The nanobody covered a patch on the small subunit of a molybdenum cofactor biosynthesis protein from Neisseriales, where one face of a helix lies beside a strand and neighbouring loops. All structures were computed, and every effect on binding was inferred from those models rather than measured.

Target sequence: MISILYFGVLKQRLQTEHETIEWPGGNGNDLLKLLRARGEEWNDALAEDKIFRIVINKQISPWSAEIPDGAEVGLLPPVTGG

Starting nanobody: DVQLVESGGGLVQAGGSLRVSCAASGRTSSLSSMGWFRQAPGKEREFVAAINLVIDRIYYADSVKGRFTISRDSAKNTVYLQMNSLKPEDTAVYYCAAELIGPIRKHNKARNYNYWGQGTQVTVSS

Modelled complex:
Amino acid sequence: MISILYFGVLKQRLQTEHETIEWPGGNGNDLLKLLRARGEEWNDALAEDKIFRIVINKQISPWSAEIPDGAEVGLLPPVTGG
Amino acid sequence: DVQLVESGGGLVQAGGSLRVSCAASGRTSSLSSMGWFRQAPGKEREFVAAINLVIDRIYYADSVKGRFTISRDSAKNTVYLQMNSLKPEDTAVYYCAAELIGPIRKHNKARNYNYWGQGTQVTVSS
Repeated sequence: MISILYFGVLKQRLQTEHETIEWPGGNGNDLLKLLRARGEEWNDALAEDKIFRIVINKQISPWSAEIPDGAEVGLLPPVTGG
Repeated sequence: DVQLVESGGGLVQAGGSLRVSCAASGRTSSLSSMGWFRQAPGKEREFVAAINLVIDRIYYADSVKGRFTISRDSAKNTVYLQMNSLKPEDTAVYYCAAELIGPIRKHNKARNYNYWGQGTQVTVSS
């Protein structure tokens, strides 16, 4: 399991602030692809120009970083500090 | 509306190799993953291997790592399981399974899969 926090406008557009998912394993780019694949609303809200940073266990991380099981993941839009 | 057909099972001596295939037909564009489970007599169905089709990641059960290789032919909607260094404990019915796009879930849990093939028997003699 991992937990995902949606900050700023992402929280509004997705109408969710936090969720916990069964994480199959992967990096930050993999997470974005899987979230976008949920449907058109998710694909639009999480488009490349609408995501600024990923924070893994309270540490700003490269998108290529692996997300370990049990992690807390923050997704930050460009206009929110985070 | 998705059909999975396994082929390639059979009888093989310990130490040998076998390749099983799973062809998907129907609404295959709605699938997020495909994988293999196996069930020996008197045991619960157990995870073997899977491919996440969205991110192209591959997952193996610890018991088969280094011996089995899962791959796919995207043009044919077919997934393969190459099984090398086979042991008698690999004897089981091997089931192909597929998961619908949408939920993000682990691939090693049978309950997460929406479609199942009828299975193909693999028997490894000692």

Numbering runs sequentially along each chain, without an antibody scheme. At the start, binder CDR2 residues Val54 and Ile55 lay against the target helix at Lys33 and Leu34. Binder Arg57 formed salt bridges with target Asp30 and Glu66, and binder Tyr59 hydrogen-bonded to the target's Gly25 backbone. From CDR3, Ile104 met hydrophobic target residues including Ile21, Pro24 and Leu34, while Lys106, His107, Arg111 and Asn112 gathered around the target loop from Glu22 to Pro24.

## Variant 1

I58T, K106R, H107Y and K109E were together predicted to be severely damaging. Binder Lys106 had rested on target Glu22 and Trp23, and His107 on target Pro24, while the other edited positions had no steady contact. Larger side chains may have crowded this loop, but no reliable pose emerged to show it.

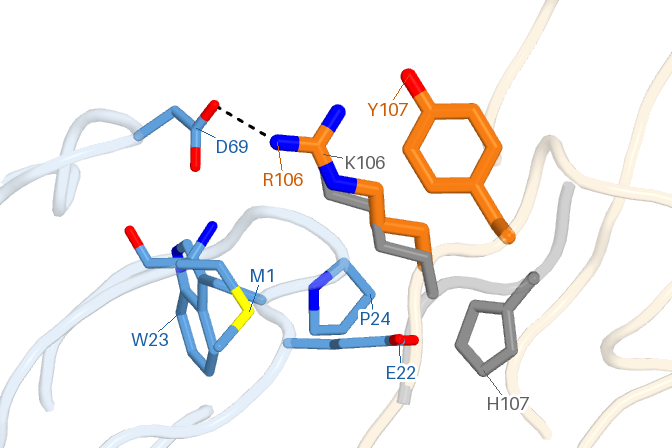
K106R and H107Y near target Glu22, Trp23 and Pro24, with old side chains in gray, new ones in orange and target residues in blue. Throughout, dashed lines are the polar contacts of just the one model drawn; the description keeps to bonds found in a majority of the models.

## Variant 2

I101L was predicted to improve binding and became the running best. Binder Ile101 had only grazed target Ala37, and leucine made no steady contact. Elsewhere, binder Tyr59 gained packing on target Gly25 and Lys106 a backbone hydrogen bond to target Glu22, while Ile104 lost target Trp23 and Leu35, and Arg111 its salt bridge. The benefit may have come indirectly, through a resettling of CDR3.

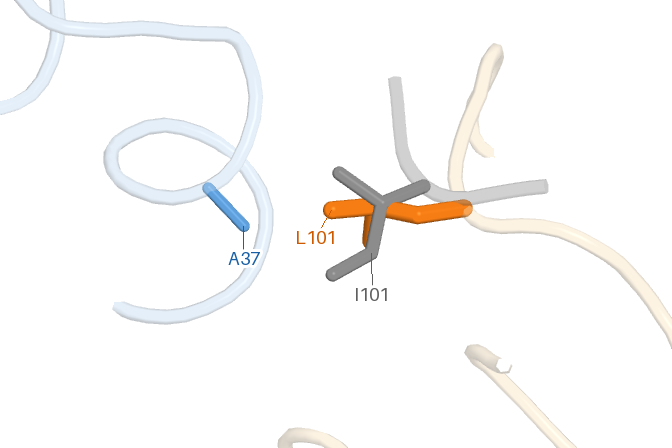
I101L beside target Ala37.

## Variant 3

V54F, I104V, R105K and H107T were predicted to impair binding greatly, leaving no trustworthy pose. Binder Val54 and Ile104 had shared target Leu34, with His107 on target Pro24 and Arg105 at the fringe. Extra bulk at the helix or thinner packing from CDR3 could each have contributed.

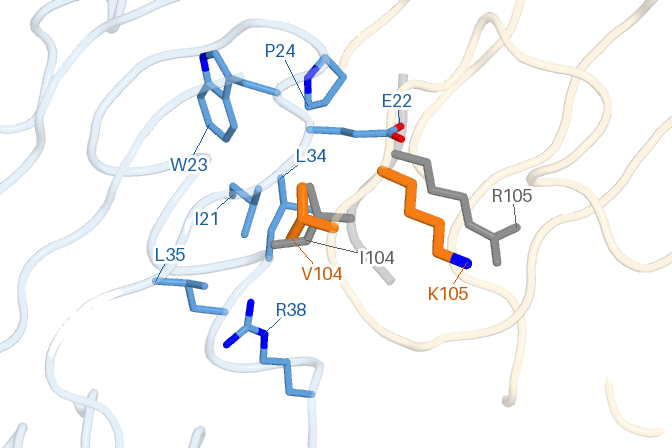
I104V and R105K with target Ile21, Glu22, Pro24 and Leu34.

## Variant 4

Y59S alone was predicted to diminish binding sharply. The binder's tyrosine had lain across target Pro24 and Gly25 and hydrogen-bonded to the Gly25 backbone, whereas serine kept no steady contact. Serine also has a hydroxyl, but presumably lacked the reach and flat ring suited to this loop.

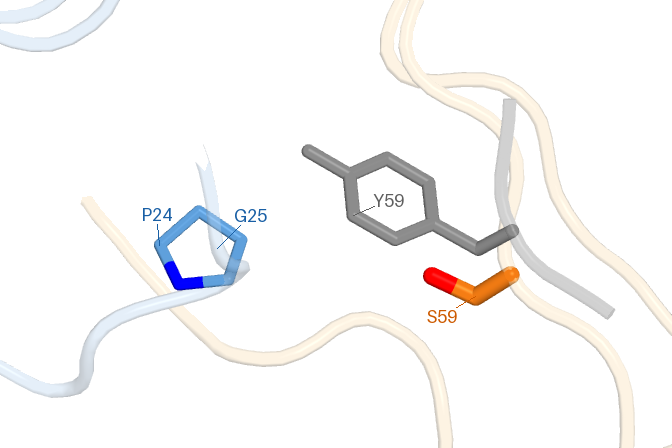
Y59S beside target Pro24 and Gly25.

## Variant 5

The pair V54I and A110E was predicted to be advantageous, and both edits entered the running best. Binder Ile54 kept valine's contact with target Leu34 and also reached Ala37, while position 110 had no steady contact either way. An extra carbon on the helix face was a plausible cause, though this variant did not separate the edits.

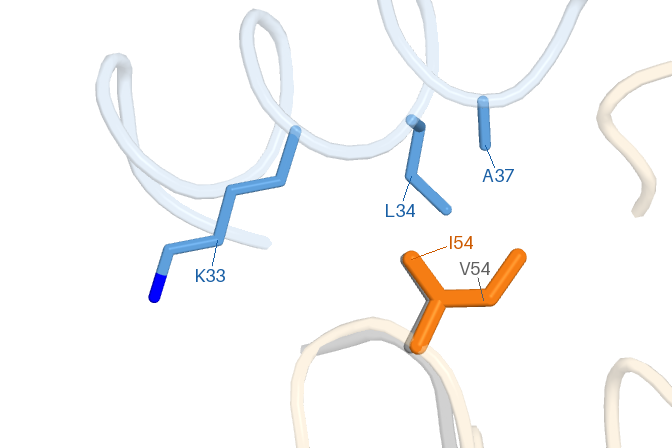
V54I against target Lys33, Leu34 and Ala37.

## Variant 6

I55L with R105H was predicted to be strongly damaging. Binder Leu55 retained isoleucine's contacts with target Asp30, Lys33 and Leu34, and position 105 stayed marginal. However, binder Arg57 lost its packing on target Gly25 and Gly26, and Tyr59 its hydrogen bond. CDR2 may have shifted at a cost that new CDR3 contacts with target Glu22 and Leu35 did not repay.

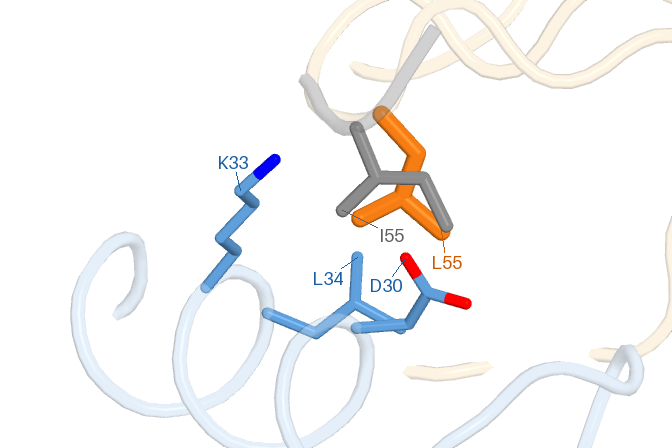
I55L against target Asp30, Lys33 and Leu34.

## Variant 7

Combining I104V and K106P was predicted to impair binding severely, and the pose became uncertain. Binder Ile104 had spanned target Ile21, Pro24 and Leu34, and Lys106 had by now paired with target Asp69. Valine offers less hydrophobic surface, while proline removes the charge and constrains the backbone.

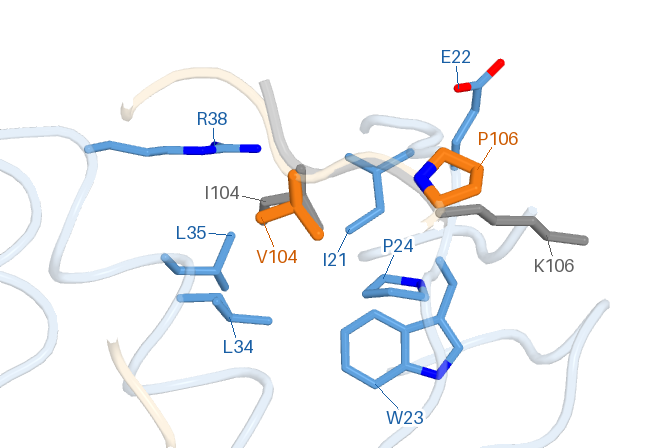
I104V and K106P with target Ile21, Glu22, Trp23, Pro24 and Leu34.

## Variant 8

R57E and I104W were predicted to diminish binding drastically, with no dependable pose. Glutamate put a negative charge where binder Arg57 had bridged the acidic target residues Asp30 and Glu66, and tryptophan may have been too large for the space Ile104 filled. Either could have sufficed.

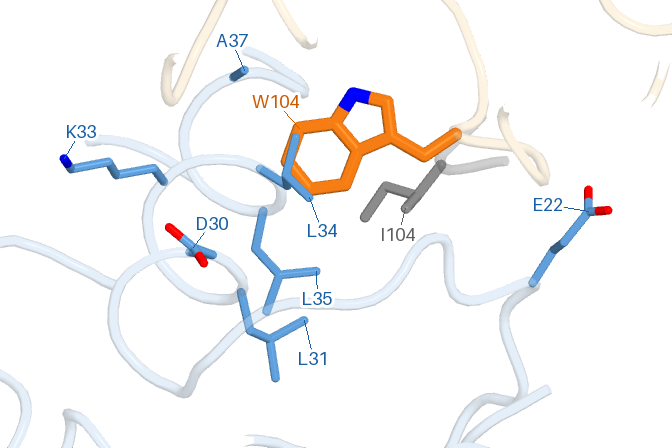
I104W, with the variant laid onto the earlier pose, near target Glu22, Leu34 and Leu35.

## Variant 9

S29D, I58T, L100E and N112S were predicted to boost binding, and all were carried forward. Of the original binder residues, only Asn112 had even brushed the target, at Glu22, and none of the replacements held a steady contact. Binder Lys106 also lost its packing on target Glu22 and Trp23. The contacts did not explain the gain.

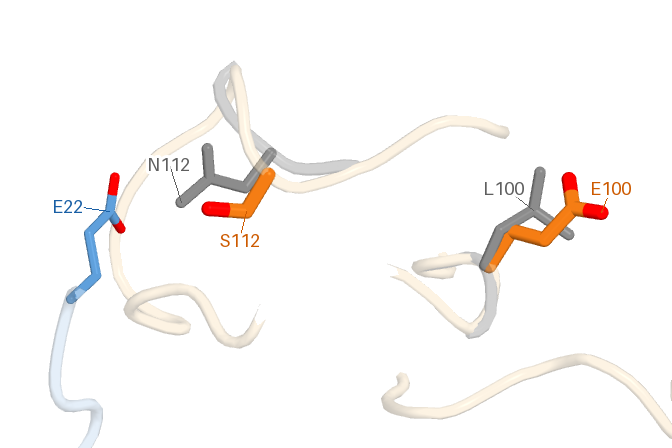
N112S and L100E, with target Glu22.

## Variant 10

R105V plus K106R was predicted to be highly damaging, and no convincing pose formed. Binder Arg105 had leaned on target Glu22, while Lys106 made a backbone hydrogen bond to it and a salt bridge with target Asp69. Retaining the charge at 106 was not enough in this pair, perhaps because of arginine's shape or the shorter, neutral valine next door.

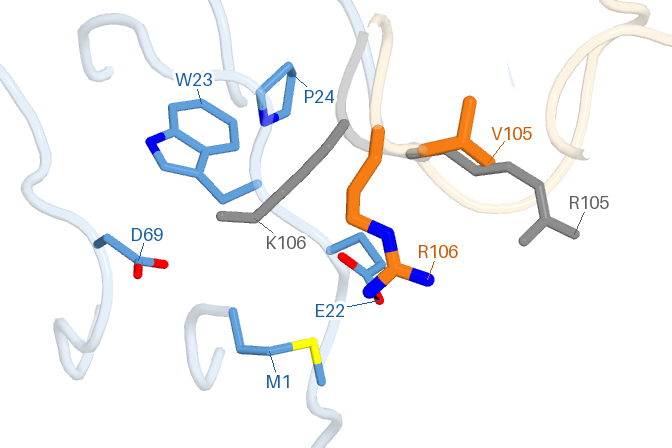
K106R and R105V near target Glu22, Trp23 and Asp69.

## Variant 11

Together, I54E, R57K, Y59M and L101R were predicted to impair binding heavily. The edits put a charge on the binder's contact with target Leu34 and Ala37, shortened the side chain bridging target Asp30 and Glu66, and removed the hydroxyl available to target Gly25. With no credible pose, the loss could not be assigned to any one edit.

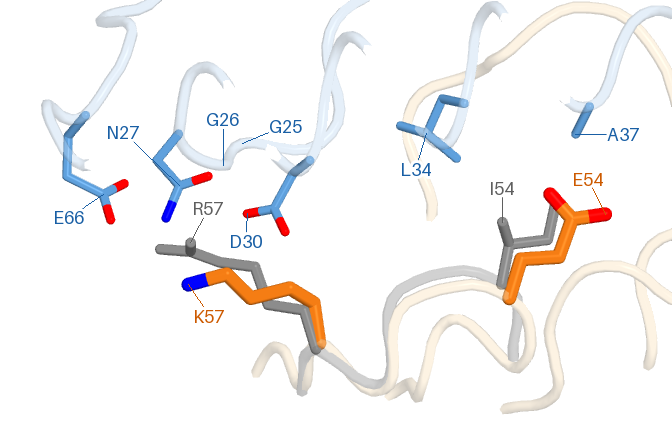
R57K and I54E, laid onto the earlier pose, near target Asp30, Leu34, Ala37 and Glu66.

## Variant 12

On its own, I104V was predicted to diminish binding greatly. Binder Val104 still touched target Pro24 and Leu34 but no longer reached Ile21, suggesting that isoleucine's extra carbon completed the hydrophobic fit. This edit might also have accounted for much of the loss in variants 3 and 7.

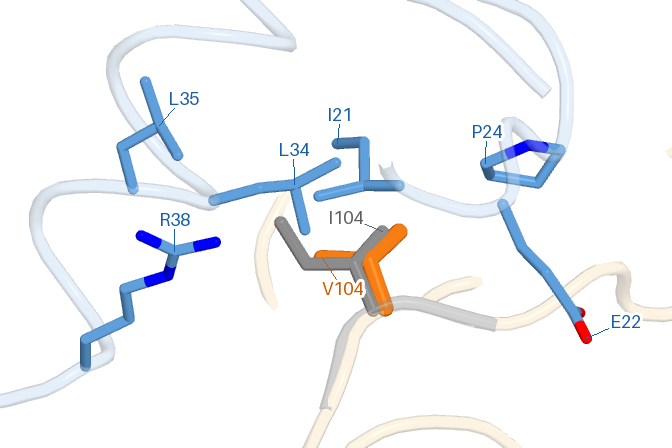
I104V among target Ile21, Pro24 and Leu34.

## Variant 13

S32L, N52H, I104V and K106Y were predicted to be very damaging, and the binder could not be placed reliably. Binder Ser32 and Asn52 had made little or no contact. The variant repeated the costly valine at 104, and tyrosine at 106 could not form a salt bridge with target Asp69.

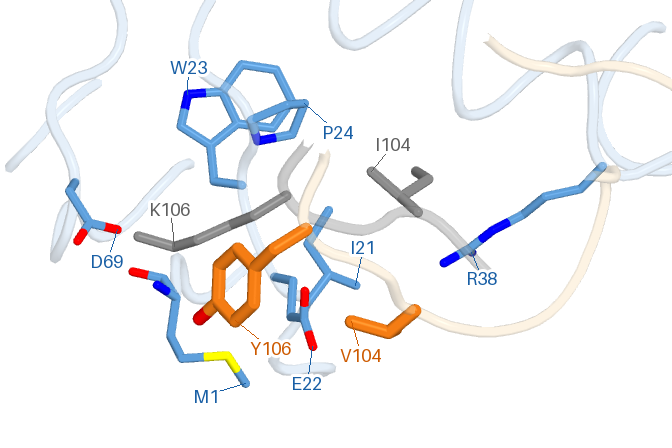
I104V and K106Y, laid onto the earlier pose, near target Ile21, Glu22, Pro24 and Asp69.

## Variant 14

The single edit I104R was predicted to impair binding severely, without a reliable pose. A long, charged binder side chain was probably a poor match for the nonpolar target residues Ile21, Pro24 and Leu34, which isoleucine had covered.

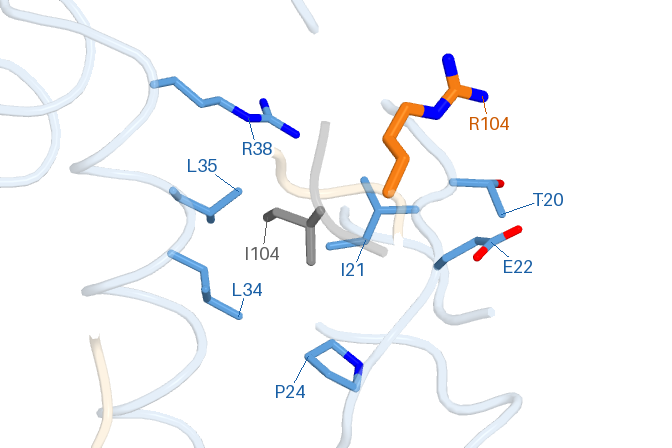
I104R near target Ile21, Pro24 and Leu34.

## Variant 15

R57Q by itself was predicted to be deeply damaging and left the pose in doubt. The binder's arginine had run along target Gly25 and Gly26 to pair with Asp30 and Glu66. Glutamine is shorter and neutral, so the loss pointed to a need for arginine's charge, reach or both.

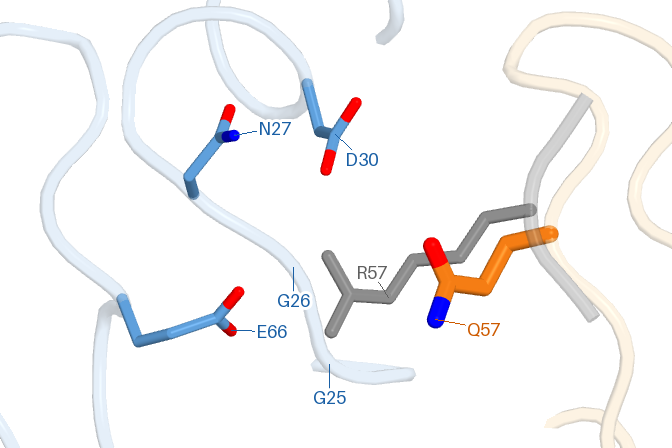
R57Q near target Gly25, Gly26, Asp30 and Glu66.

## Variant 16

I55M and R105N were predicted to diminish binding steeply, and no firm pose was found. Binder Ile55 had sat against target Asp30, Lys33 and Leu34, and Arg105 against target Glu22. Flexible methionine may have fitted the helix less well, but as in variant 6, positions 55 and 105 changed together.

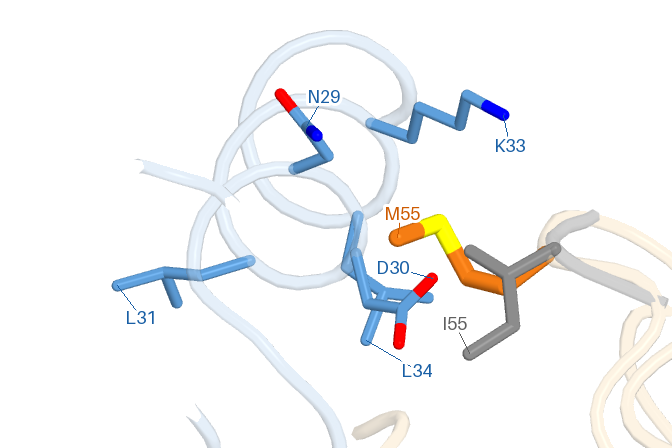
I55M, laid onto the earlier pose, near target Asp30, Lys33 and Leu34.

## Variant 17

The set I54F, R57N, L101E and H107Y was predicted to impair binding greatly, again with an unreliable pose. Larger rings replaced the binder side chains on the target helix and on target Pro24. Losing Arg57's salt bridges might have been enough, judging from variant 15.

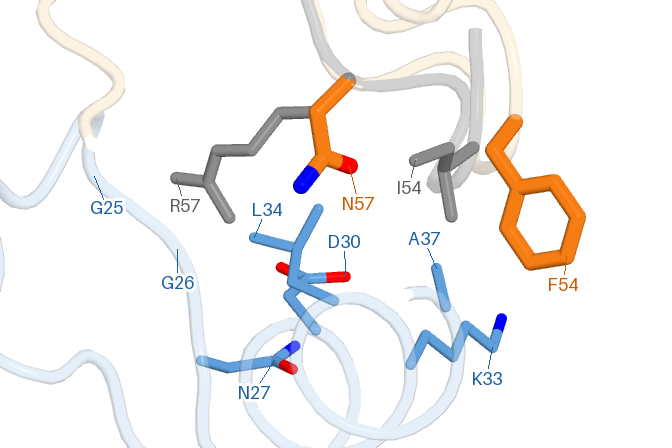
R57N and I54F, laid onto the earlier pose, near target Gly26, Asp30, Leu34 and Ala37.

## Variant 18

E110A was predicted to be tolerated, with essentially no change, and the running best kept its glutamate. Neither binder residue had a steady target contact. This reversal suggested that V54I had supplied the gain in variant 5.

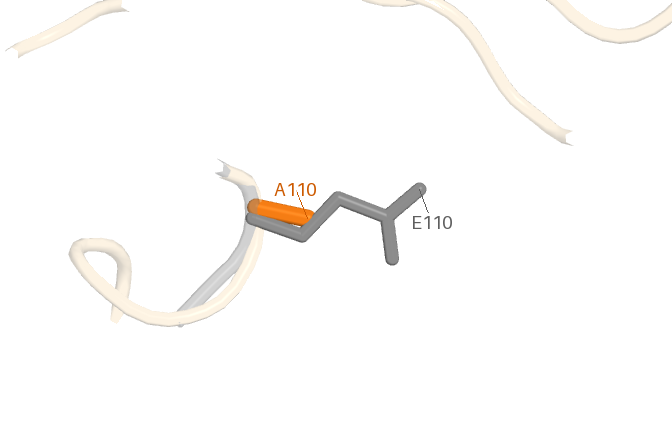
E110A, with no target residue close enough to be drawn.

## Variant 19

L101M with K106S was predicted to diminish binding and was not kept. Binder Met101 lost leucine's faint contact with target Ala37. Binder Ser106 preserved the backbone hydrogen bond to target Glu22 and packed against it, but gave up the salt bridge with target Asp69, a possible though unisolated cause.

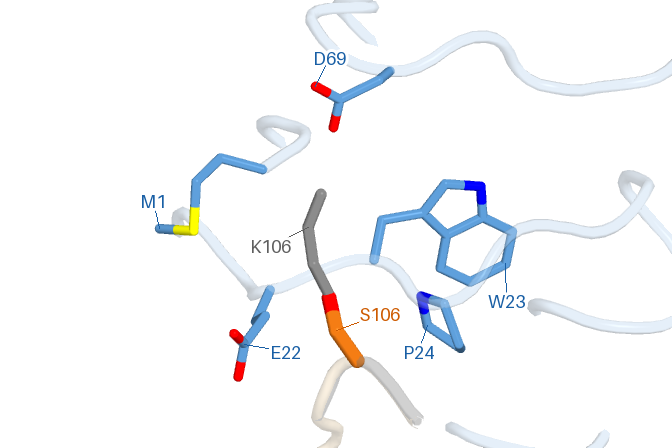
K106S near target Glu22, Trp23 and Asp69.

## The final design and what the target favored

The overall best was variant 9, carrying S29D, V54I, I58T, L100E, I101L, A110E and N112S. It was predicted to bind far better than the start, with a confidently modelled interface.

Final nanobody: DVQLVESGGGLVQAGGSLRVSCAASGRTDSLSSMGWFRQAPGKEREFVAAINLIIDRTYYADSVKGRFTISRDSAKNTVYLQMNSLKPEDTAVYYCAAEELGPIRKHNKERSYNYWGQGTQVTVSS

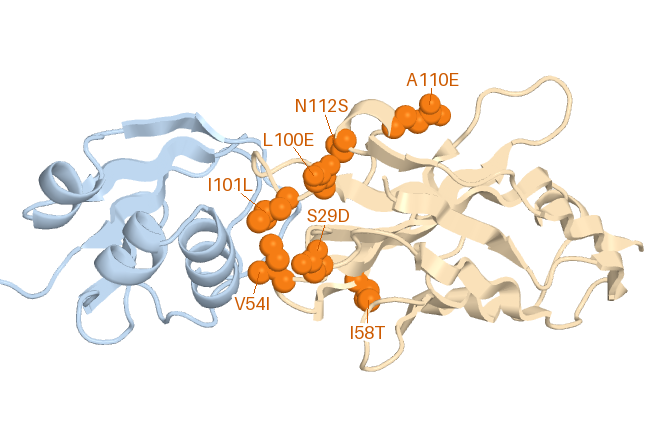
The final complex, with the target pale blue, the binder pale orange and side chains that differ from the start as orange spheres.

Single edits gave the clearest guidance. The predictions favored isoleucine at binder position 104 to span target Ile21, Pro24 and Leu34, arginine at 57 to pair with target Asp30 and Glu66, and tyrosine at 59 to cover target Pro24 and bond to the Gly25 backbone. They argued against shrinking or charging 104, neutralizing 57 or truncating 59.

With less certainty, since the edits came in combinations, the predictions favored isoleucines at binder positions 54 and 55 on the target helix, Lys106 toward target Asp69, His107 on target Pro24, and Arg105 beside target Glu22, which binder Arg111 also paired with. Every variant that put a new aromatic ring at a contact position fared badly in the models. Predicted gains came from variants that left the central contacts intact, modestly extending hydrophobic packing or altering peripheral positions such as 101.